The starting design is an antibody Fv against a cation efflux protein cytoplasmic domain-containing protein from the TACK group, possibly just one domain of it. Everything said here about structure and binding comes from computational prediction, not measurement.

Target sequence: MIKVLESTLASVDGVKGIHNLRIRQAGKKIFADVHLEVDRKLTVKEAHSICDEAERRLKQKLSNVDIVIHIEPEGEEQSQYV

Starting design: VH: QVQLQESGPGLVKPSETLSLTCTVSGGSSSSSRYQAGWIRQPPGKGLEWIGSIYSSGSTLYNPSLKSRVTISVDTSKNQFSLKMNSMTAADTAVYYCARDRGFRYDSGSGWAILWFAYWGQGTLVTVSS VL: QSALTQPPSVSGAPGQRVAISCTGSSANIGDGNPVHWYQQLPRTAPKLLIYGNDNRASGVPDRFSGSQSGTSASLVITGLQPEDEADYFCQSWDDSLRAIVFGTGTKVTVL

Backbone model:
Amino acid sequence: MIKVLESTLASVDGVKGIHNLRIRQAGKKIFADVHLEVDRKLTVKEAHSICDEAERRLKQKLSNVDIVIHIEPEGEEQSQYV
Amino acid sequence: QVQLQESGPGLVKPSETLSLTCTVSGGSSSSSRYQAGWIRQPPGKGLEWIGSIYSSGSTLYNPSLKSRVTISVDTSKNQFSLKMNSMTAADTAVYYCARDRGFRYDSGSGWAILWFAYWGQGTLVTVSS
Amino acid sequence: QSALTQPPSVSGAPGQRVAISCTGSSANIGDGNPVHWYQQLPRTAPKLLIYGNDNRASGVPDRFSGSQSGTSASLVITGLQPEDEADYFCQSWDDSLRAIVFGTGTKVTVL
């Protein structure tokens, strides 16, 4: 299951990476949390479109899934304390 | 727009070592981890994976070739290299370098899901006595 | 040794549907490892066609589709065109071999 979800997220244009992918199952319902890494220079609208497409593709792969996506900039975390 | 180009000798004598270099150009890959690989194809035959390397330097090799293969990366030159010892006529093939789209995976290893999004044009290596 | 087996050839007339099977095992496709497909036109490098079982690469027409079920995968070409005449290879990971494996290859002929 994890490999398929990682492949699906890697297929979304604009997604540069992922981390903290977590899957929980309660009966037939699947709950997924993931952090998507995107280009730092995207507008909020562009970032939201990437999240919508990622959610759409995951829902095509997994029936009955609830997804929470956290969006983050690629490669800029270490400079926030300068 | 990522481009890959193989370079190295097209003719190798039996028992000698093959040395090939793949130069990666284009794209903005400096902020992403990626995986590169070497694949070969004997004339008129199928594809055989030789091995792969993360941009960090971690490697994995085809077990059937592992004893005579070394893959390395030089990130300062955007290059990946293949060395294959003890060449024989059976090693005559077109050698391709290839890499993924540059995606960071949660598990720390993408070997099991790796696909090759970009390919070089290939270089024919003939092993002739 | 071939962990992924494909028919050596398939053929169809223009506009028809062809399907290419990629038969694996529980050690590869059957262990949930995704399948990727490559098109190789004559005398050219392979080109990514399908990845992650069913995702089309950029610029690939929607007449190409992939699927996976059990230990096998399938590439389907509908509306077959003369430019689809090529060799096609599947790829997956084999957990027993600890290796990336390619299928034996299929030549598609357009009649």

Numbering runs sequentially along each chain. Binder residues are marked VH or VL, and unmarked residues are the target's.

CDR-H3 lies across the target's first helix and a neighbouring strand. VH R101 hydrogen-bonds to the backbone of A10 and V15, while VH F103 rests against L9, A10 and V15 through I18. VH R104 pairs its backbone with K16 and I18 and forms a salt bridge with E37. On the light chain, VL D95 pairs with K3, VL D54 with K61, and VL Y51 meets S11.

## Mutant 1: CDR-H3

VH R101->P/VH W115->K is predicted to bind less strongly than its parent, the starting design. No reliable pose emerges. Proline cannot replace the arginine's hydrogen bonds to A10 and V15, and lysine lacks the ring that lay against S7 and A10. Either mutation could be responsible.

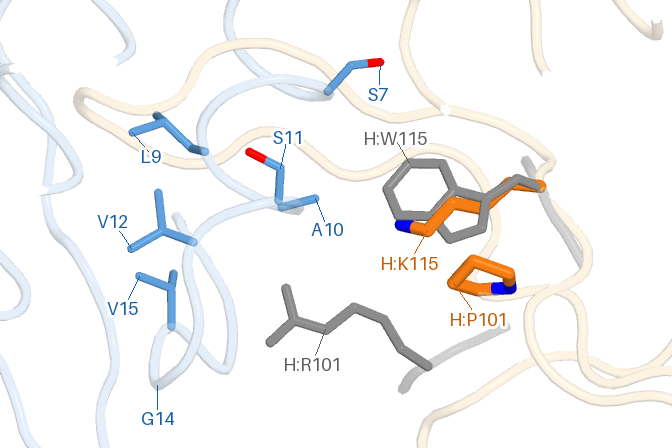
VH R101->P/VH W115->K laid onto the parent's pose near S7, A10 and V15, with old side chains gray, new ones orange and target residues blue. Here and below, any dashes link polar atoms that lie close in one sampled model; the description keeps to bonds found in a majority of the models.

## Mutant 2: CDR-L2

VL N55->F produces tighter predicted binding. The asparagine touched only S11, whereas the ring spans T8, S11 and K61, and VH I113 gains contact with S7. Covering more of these helices probably helps, since even lysine offers a nonpolar stem. This mutant becomes the parent.

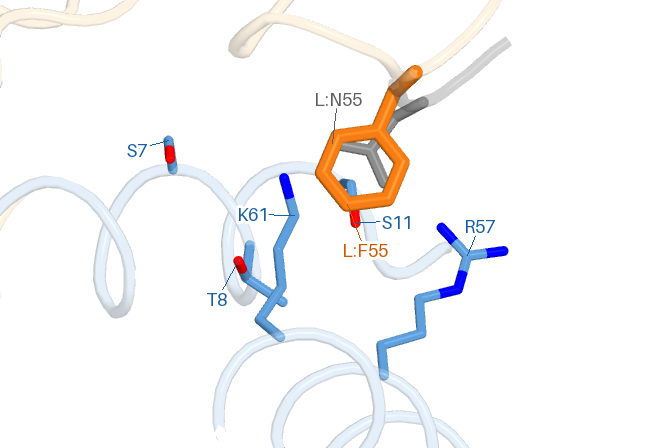
VL N55->F beside T8, S11, R57 and K61.

## Mutant 3: CDR-H3

VH R104->K/VH D106->V is a weaker binder than the parent in the prediction. Lysine keeps the backbone pairing and the E37 salt bridge but drops a further hydrogen bond to I18. Valine still touches I18 and H19, yet cannot make the aspartate's hydrogen bonds to the N20 and L21 backbone. These polar losses are a plausible cost, though the mutations cannot be separated.

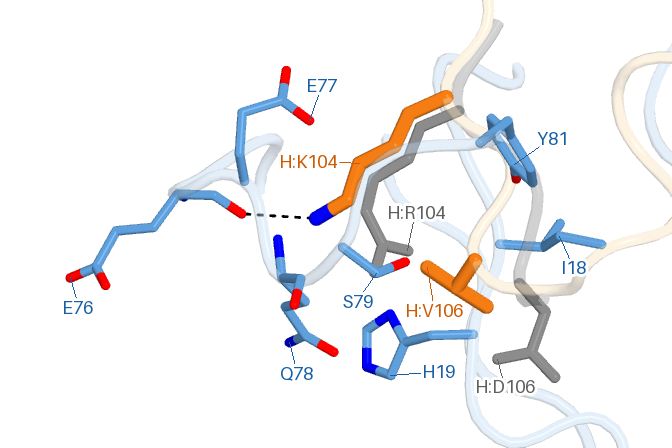
VH R104->K/VH D106->V near I18, H19 and Q78.

## Mutant 4: CDR-H3

With VH W115->L, the binder is expected to bind far less readily. The tryptophan only grazes A10 in this parent, yet the mutant has no dependable pose. Contacts do not explain this; a larger side chain may help support the loop.

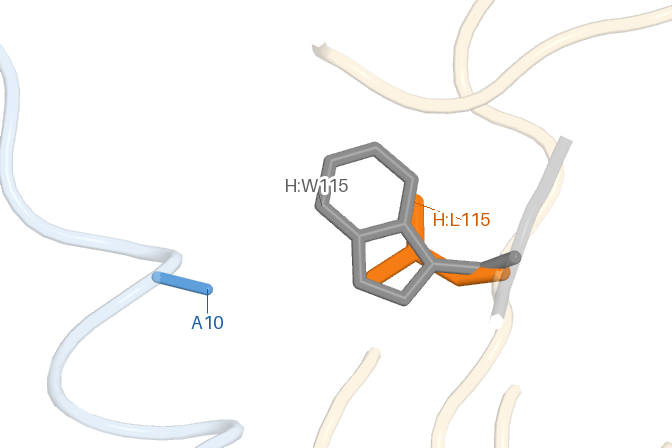
VH W115->L beside A10.

## Mutant 5: CDR-H3

VH G102->D is modelled to bind less strongly than the parent. Both residues merely brush K16, so the new charge earns no salt bridge. Meanwhile VH Y105 leaves A10, and VH D106 loses its backbone hydrogen bond to E6. Glycine's flexibility may help the loop seat itself.

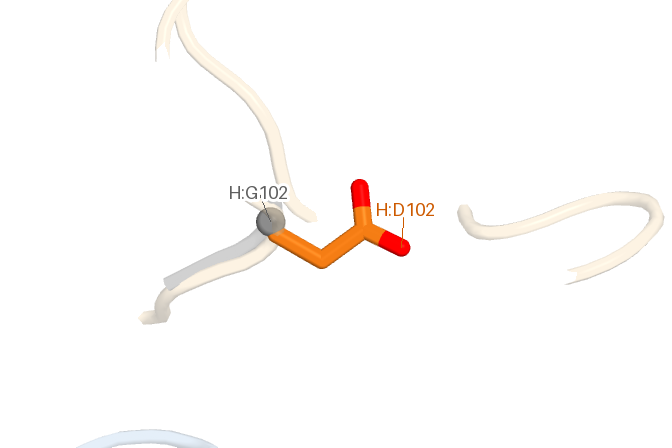
VH G102->D, with no target residue close enough to draw.

## Mutant 6: CDR-L1

VL G32->W gives weaker predicted binding. Where glycine skimmed K3, tryptophan reaches M1, I30 and L62, and the pose shifts. VH W111 gains contacts, but VH R101 loses a hydrogen bond to V15 and VH R104 one to I18. The new hydrophobic contact seems to come at the expense of CDR-H3's fit.

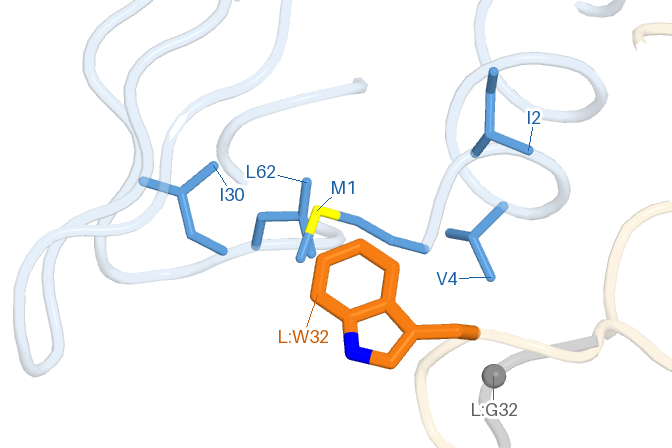
VL G32->W near M1, I30 and L62, with the parent laid onto the mutant's pose.

## Mutant 7: CDR-H3

VH A112->Y/VH W115->R is computed to be a stronger binder than the parent. Alanine simply touched K3; tyrosine keeps that contact and hydrogen-bonds to E6 and the K3 backbone. Arginine, like tryptophan, hardly reaches A10. The tyrosine's mix of ring and hydroxyl is the likelier benefit, though it is not isolated. Both mutations carry forward.

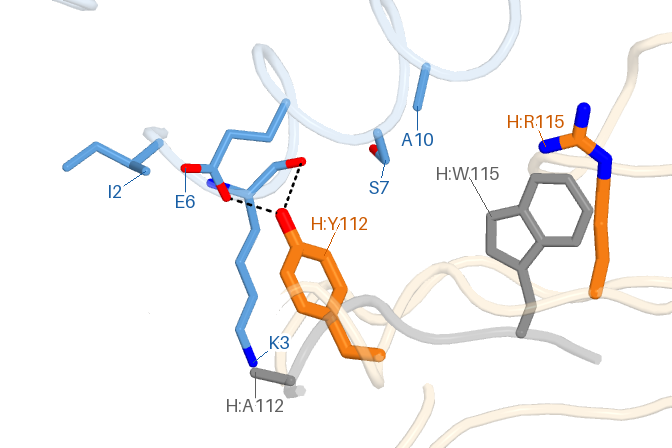
VH A112->Y/VH W115->R near K3, E6, S7 and A10.

## Mutant 8: CDR-L2

After the reversion VL F55->N, the binder is predicted to bind about as before. The ring's contacts with S11, R57 and K61 give way to a hydrogen bond with R57, which may compensate. Phenylalanine's advantage thus appears to depend on the rest of the design. The parent keeps it.

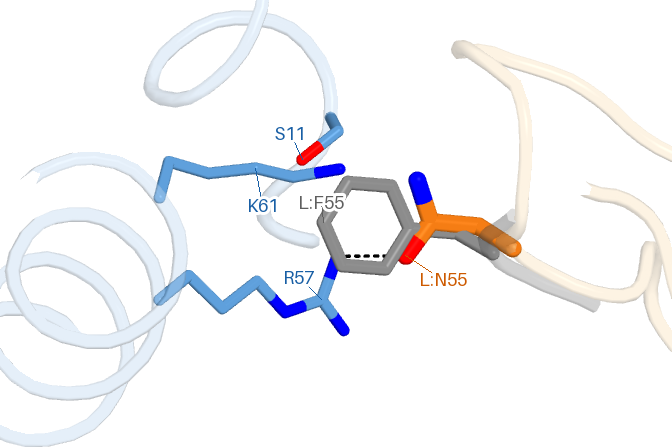
VL F55->N beside S11, R57 and K61.

## Mutant 9: CDR-L3

VL D95->N is expected to bind less strongly than the parent. The salt bridge to K3 dwindles to a glancing contact. Because asparagine is nearly the same shape as aspartate, the negative charge is probably what matters.

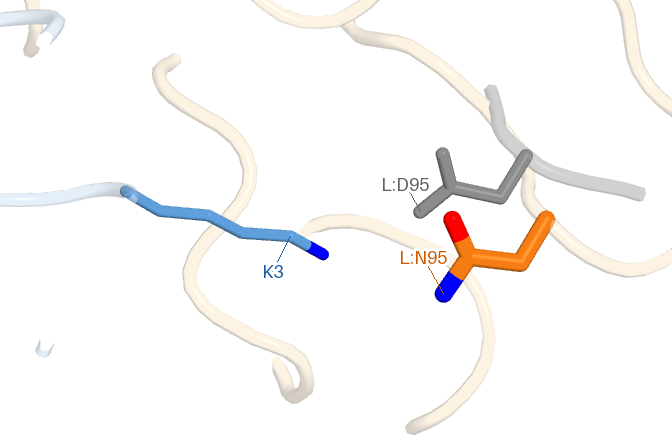
VL D95->N beside K3.

## Mutant 10: CDR-H3

VH R104->Y produces much weaker predicted binding. No credible pose remains. Arginine both paired with the strand at K16 and I18 and met E37, and an uncharged ring apparently cannot fill that role.

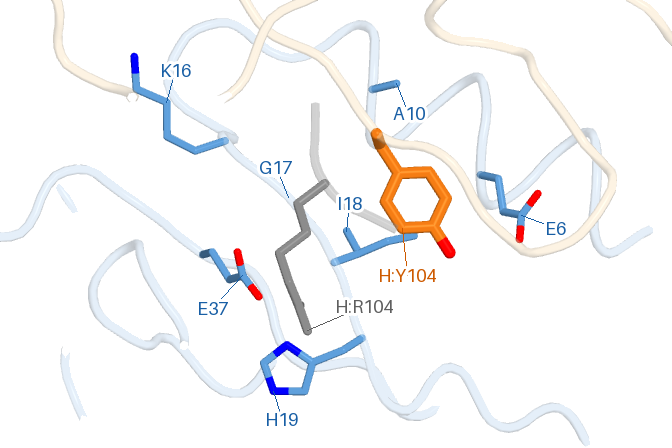
VH R104->Y laid onto the parent's pose near K16, I18 and E37.

## Mutant 11: CDR-H3

VH R104->F/VH Y105->E is modelled as a far weaker binder than the parent. The Fv sits differently, with phenylalanine against R24 and F31 instead of the strand and E37. Glutamate makes no lasting contact where tyrosine touched E6 and I18. Losing the arginine could be enough, though repulsion from E6 may contribute.

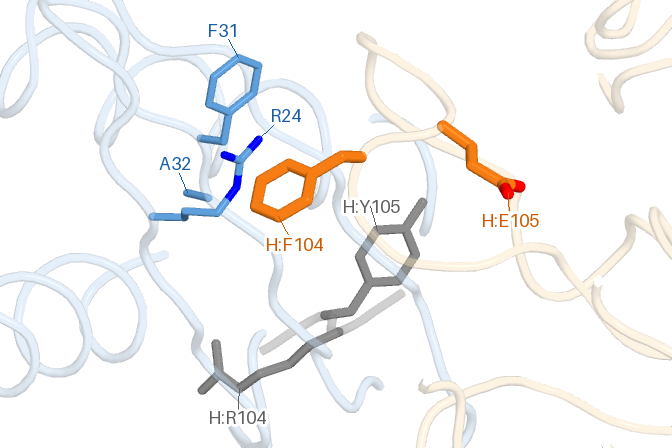
VH R104->F/VH Y105->E near R24 and F31, with the parent laid onto the mutant's pose.

## Mutant 12: CDR-H3 and CDR-L2

With VH I113->L/VL N53->D, the binder is predicted to bind more readily. Leucine rests on S7 as isoleucine did. Aspartate turns a faint contact with K61 into a salt bridge, while VL D54 pairs with R57 and VL F55 reaches V12. Matching this basic helix probably outweighs the loss of VH R33's bonds to K16 and E37, although neither mutation is tested alone. This mutant becomes the parent.

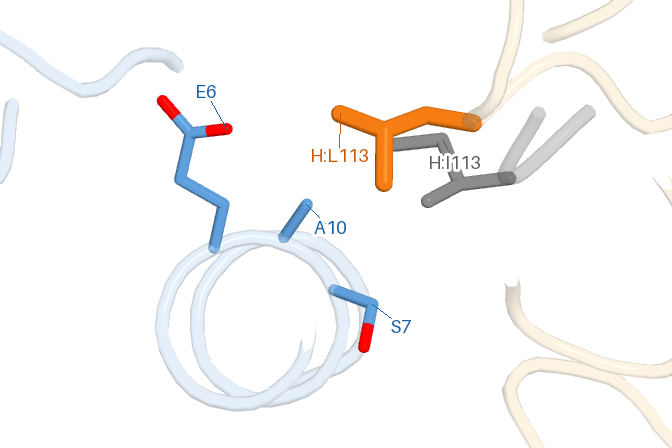
VH I113->L near E6, S7 and A10.

## Mutant 13: CDR-H2 and CDR-L1

VH Y54->D/VL P34->A is computed to bind far less strongly than the parent. Aspartate gives up the tyrosine's contact with V82, and alanine scarcely reaches S7, where proline sat. The salt bridge from VL D54 to R57 also goes. Proline's rigidity may help position the light chain, but this pair alone cannot show that.

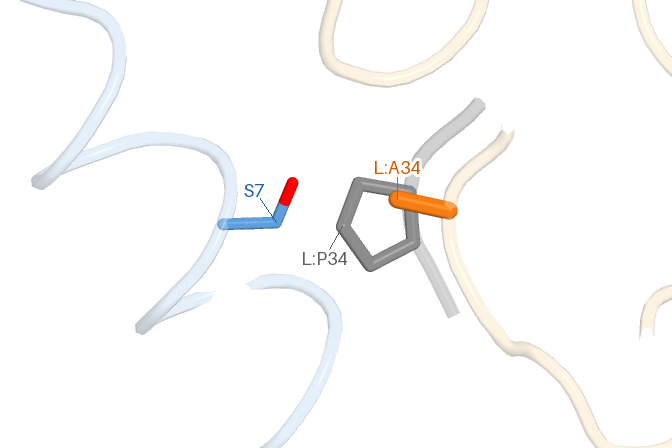
VL P34->A beside S7.

## Mutant 14: CDR-H3 and CDR-L2

The double reversion VH Y112->A/VL F55->N gives much weaker predicted binding. Alanine loses the tyrosine's hold on K3 and E6. Asparagine trades contact with S11, V12 and R57 for a hydrogen bond to R57, and VL D54 loses its salt bridge. Since VL F55->N alone changed little in an earlier parent, suspicion falls mainly on losing the tyrosine.

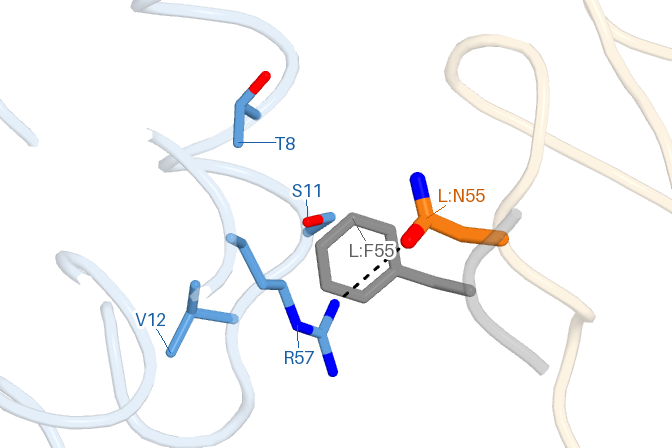
VL F55->N near S11, V12 and R57.

## Mutant 15: CDR-H2 and CDR-H3

VH Y54->D/VH R115->W is about equal to the parent in predicted binding. The V82 contact disappears again, and tryptophan only skims A10 and S11, much as arginine skimmed A10. Unless the effects cancel, V82 is dispensable and either large residue serves at VH 115. That points toward VL P34->A as the costly mutation in mutant 13. The parent stays.

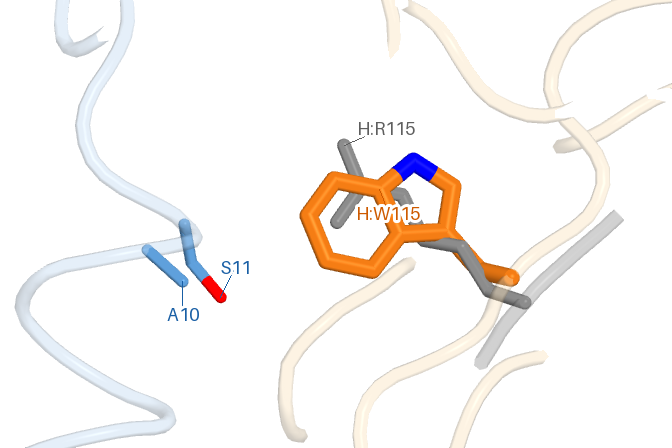
VH R115->W beside A10 and S11.

## Mutant 16: CDR-L1 and CDR-L2

With VL N33->K/VL G52->S, the binder is expected to bind far less readily. Lysine replaces a hydrogen bond to K3 with a nearby like charge. Serine keeps the backbone bond to K61 and adds a bond to S7, but VL Y51 loses its hydrogen bond to S11 and VL D54 its salt bridge. Both repulsion and crowding of CDR-L2 are plausible causes.

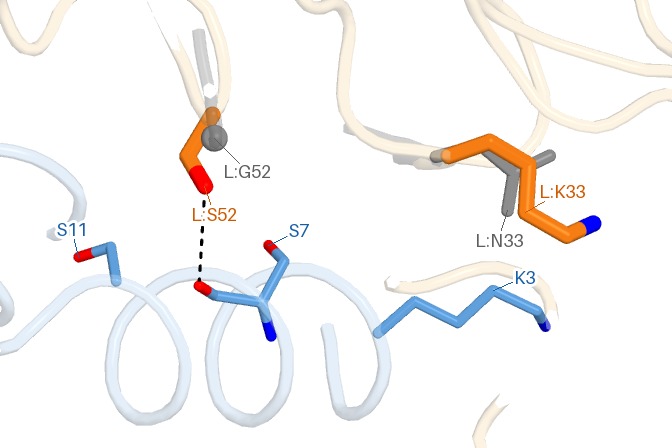
VL N33->K/VL G52->S near K3, S7 and S11.

## Mutant 17: CDR-H3 and CDR-L2

VH R104->I/VL D53->L is predicted to bind far less strongly than the parent. Isoleucine keeps the backbone bond to I18 but loses K16 and E37. Leucine touches V4, S7 and K61 without the aspartate's salt bridge, and VL D54 lets go of R57. Nonpolar contact seems a poor substitute for these charge pairs, even with VH R33 reaching E37.

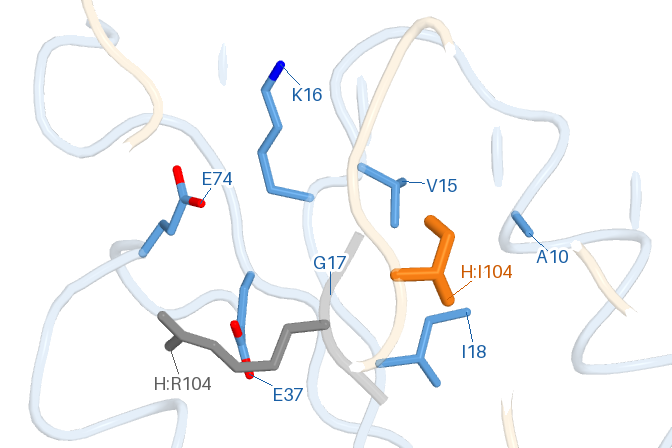
VH R104->I near K16, I18 and E37.

## What the target wants

The best design is mutant 12, which carries VH A112->Y/VH I113->L/VH W115->R/VL N53->D/VL N55->F. It has a confidently modelled interface and is predicted to bind far better than the start.

Final design: VH: QVQLQESGPGLVKPSETLSLTCTVSGGSSSSSRYQAGWIRQPPGKGLEWIGSIYSSGSTLYNPSLKSRVTISVDTSKNQFSLKMNSMTAADTAVYYCARDRGFRYDSGSGWYLLRFAYWGQGTLVTVSS VL: QSALTQPPSVSGAPGQRVAISCTGSSANIGDGNPVHWYQQLPRTAPKLLIYGDDFRASGVPDRFSGSQSGTSASLVITGLQPEDEADYFCQSWDDSLRAIVFGTGTKVTVL

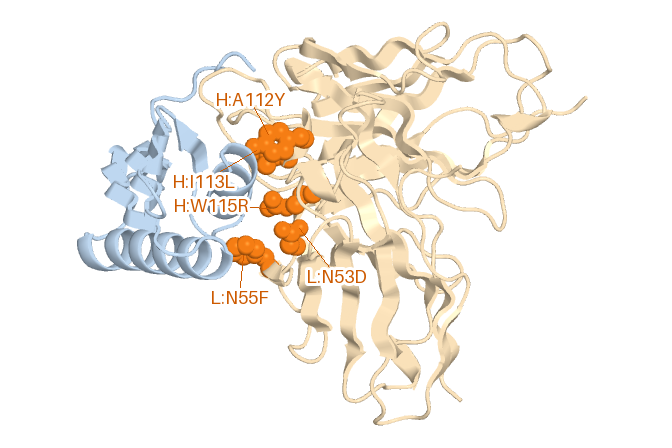
The final complex, with the target pale blue, the binder pale orange and side chains that differ from the start as orange spheres.

Along the strand, the predictions favor arginine at VH 104, pairing with the K16 and I18 backbone and with E37, and a flexible glycine at VH 102. VH R101, VH F103 and VH D106 complete this surface, though none was changed alone.

On the helices, they favor acidic partners for basic residues: VL D95 for K3 and, less directly shown, VL D53 for K61 and VL D54 for R57. Tyrosine at VH 112 appears to suit K3 and E6, as proline at VL 34 suits S7. Phenylalanine at VL 55 helps in some settings, and VH 115 accepts tryptophan or arginine.

The changes to avoid, by these predictions, are an uncharged residue at VH 104, leucine at VH 115, bulk at VL 32, and removing negative charge or probably adding positive charge near K3. Extra hydrophobic contact is not favored when it disturbs the strand pairing or costs salt bridges.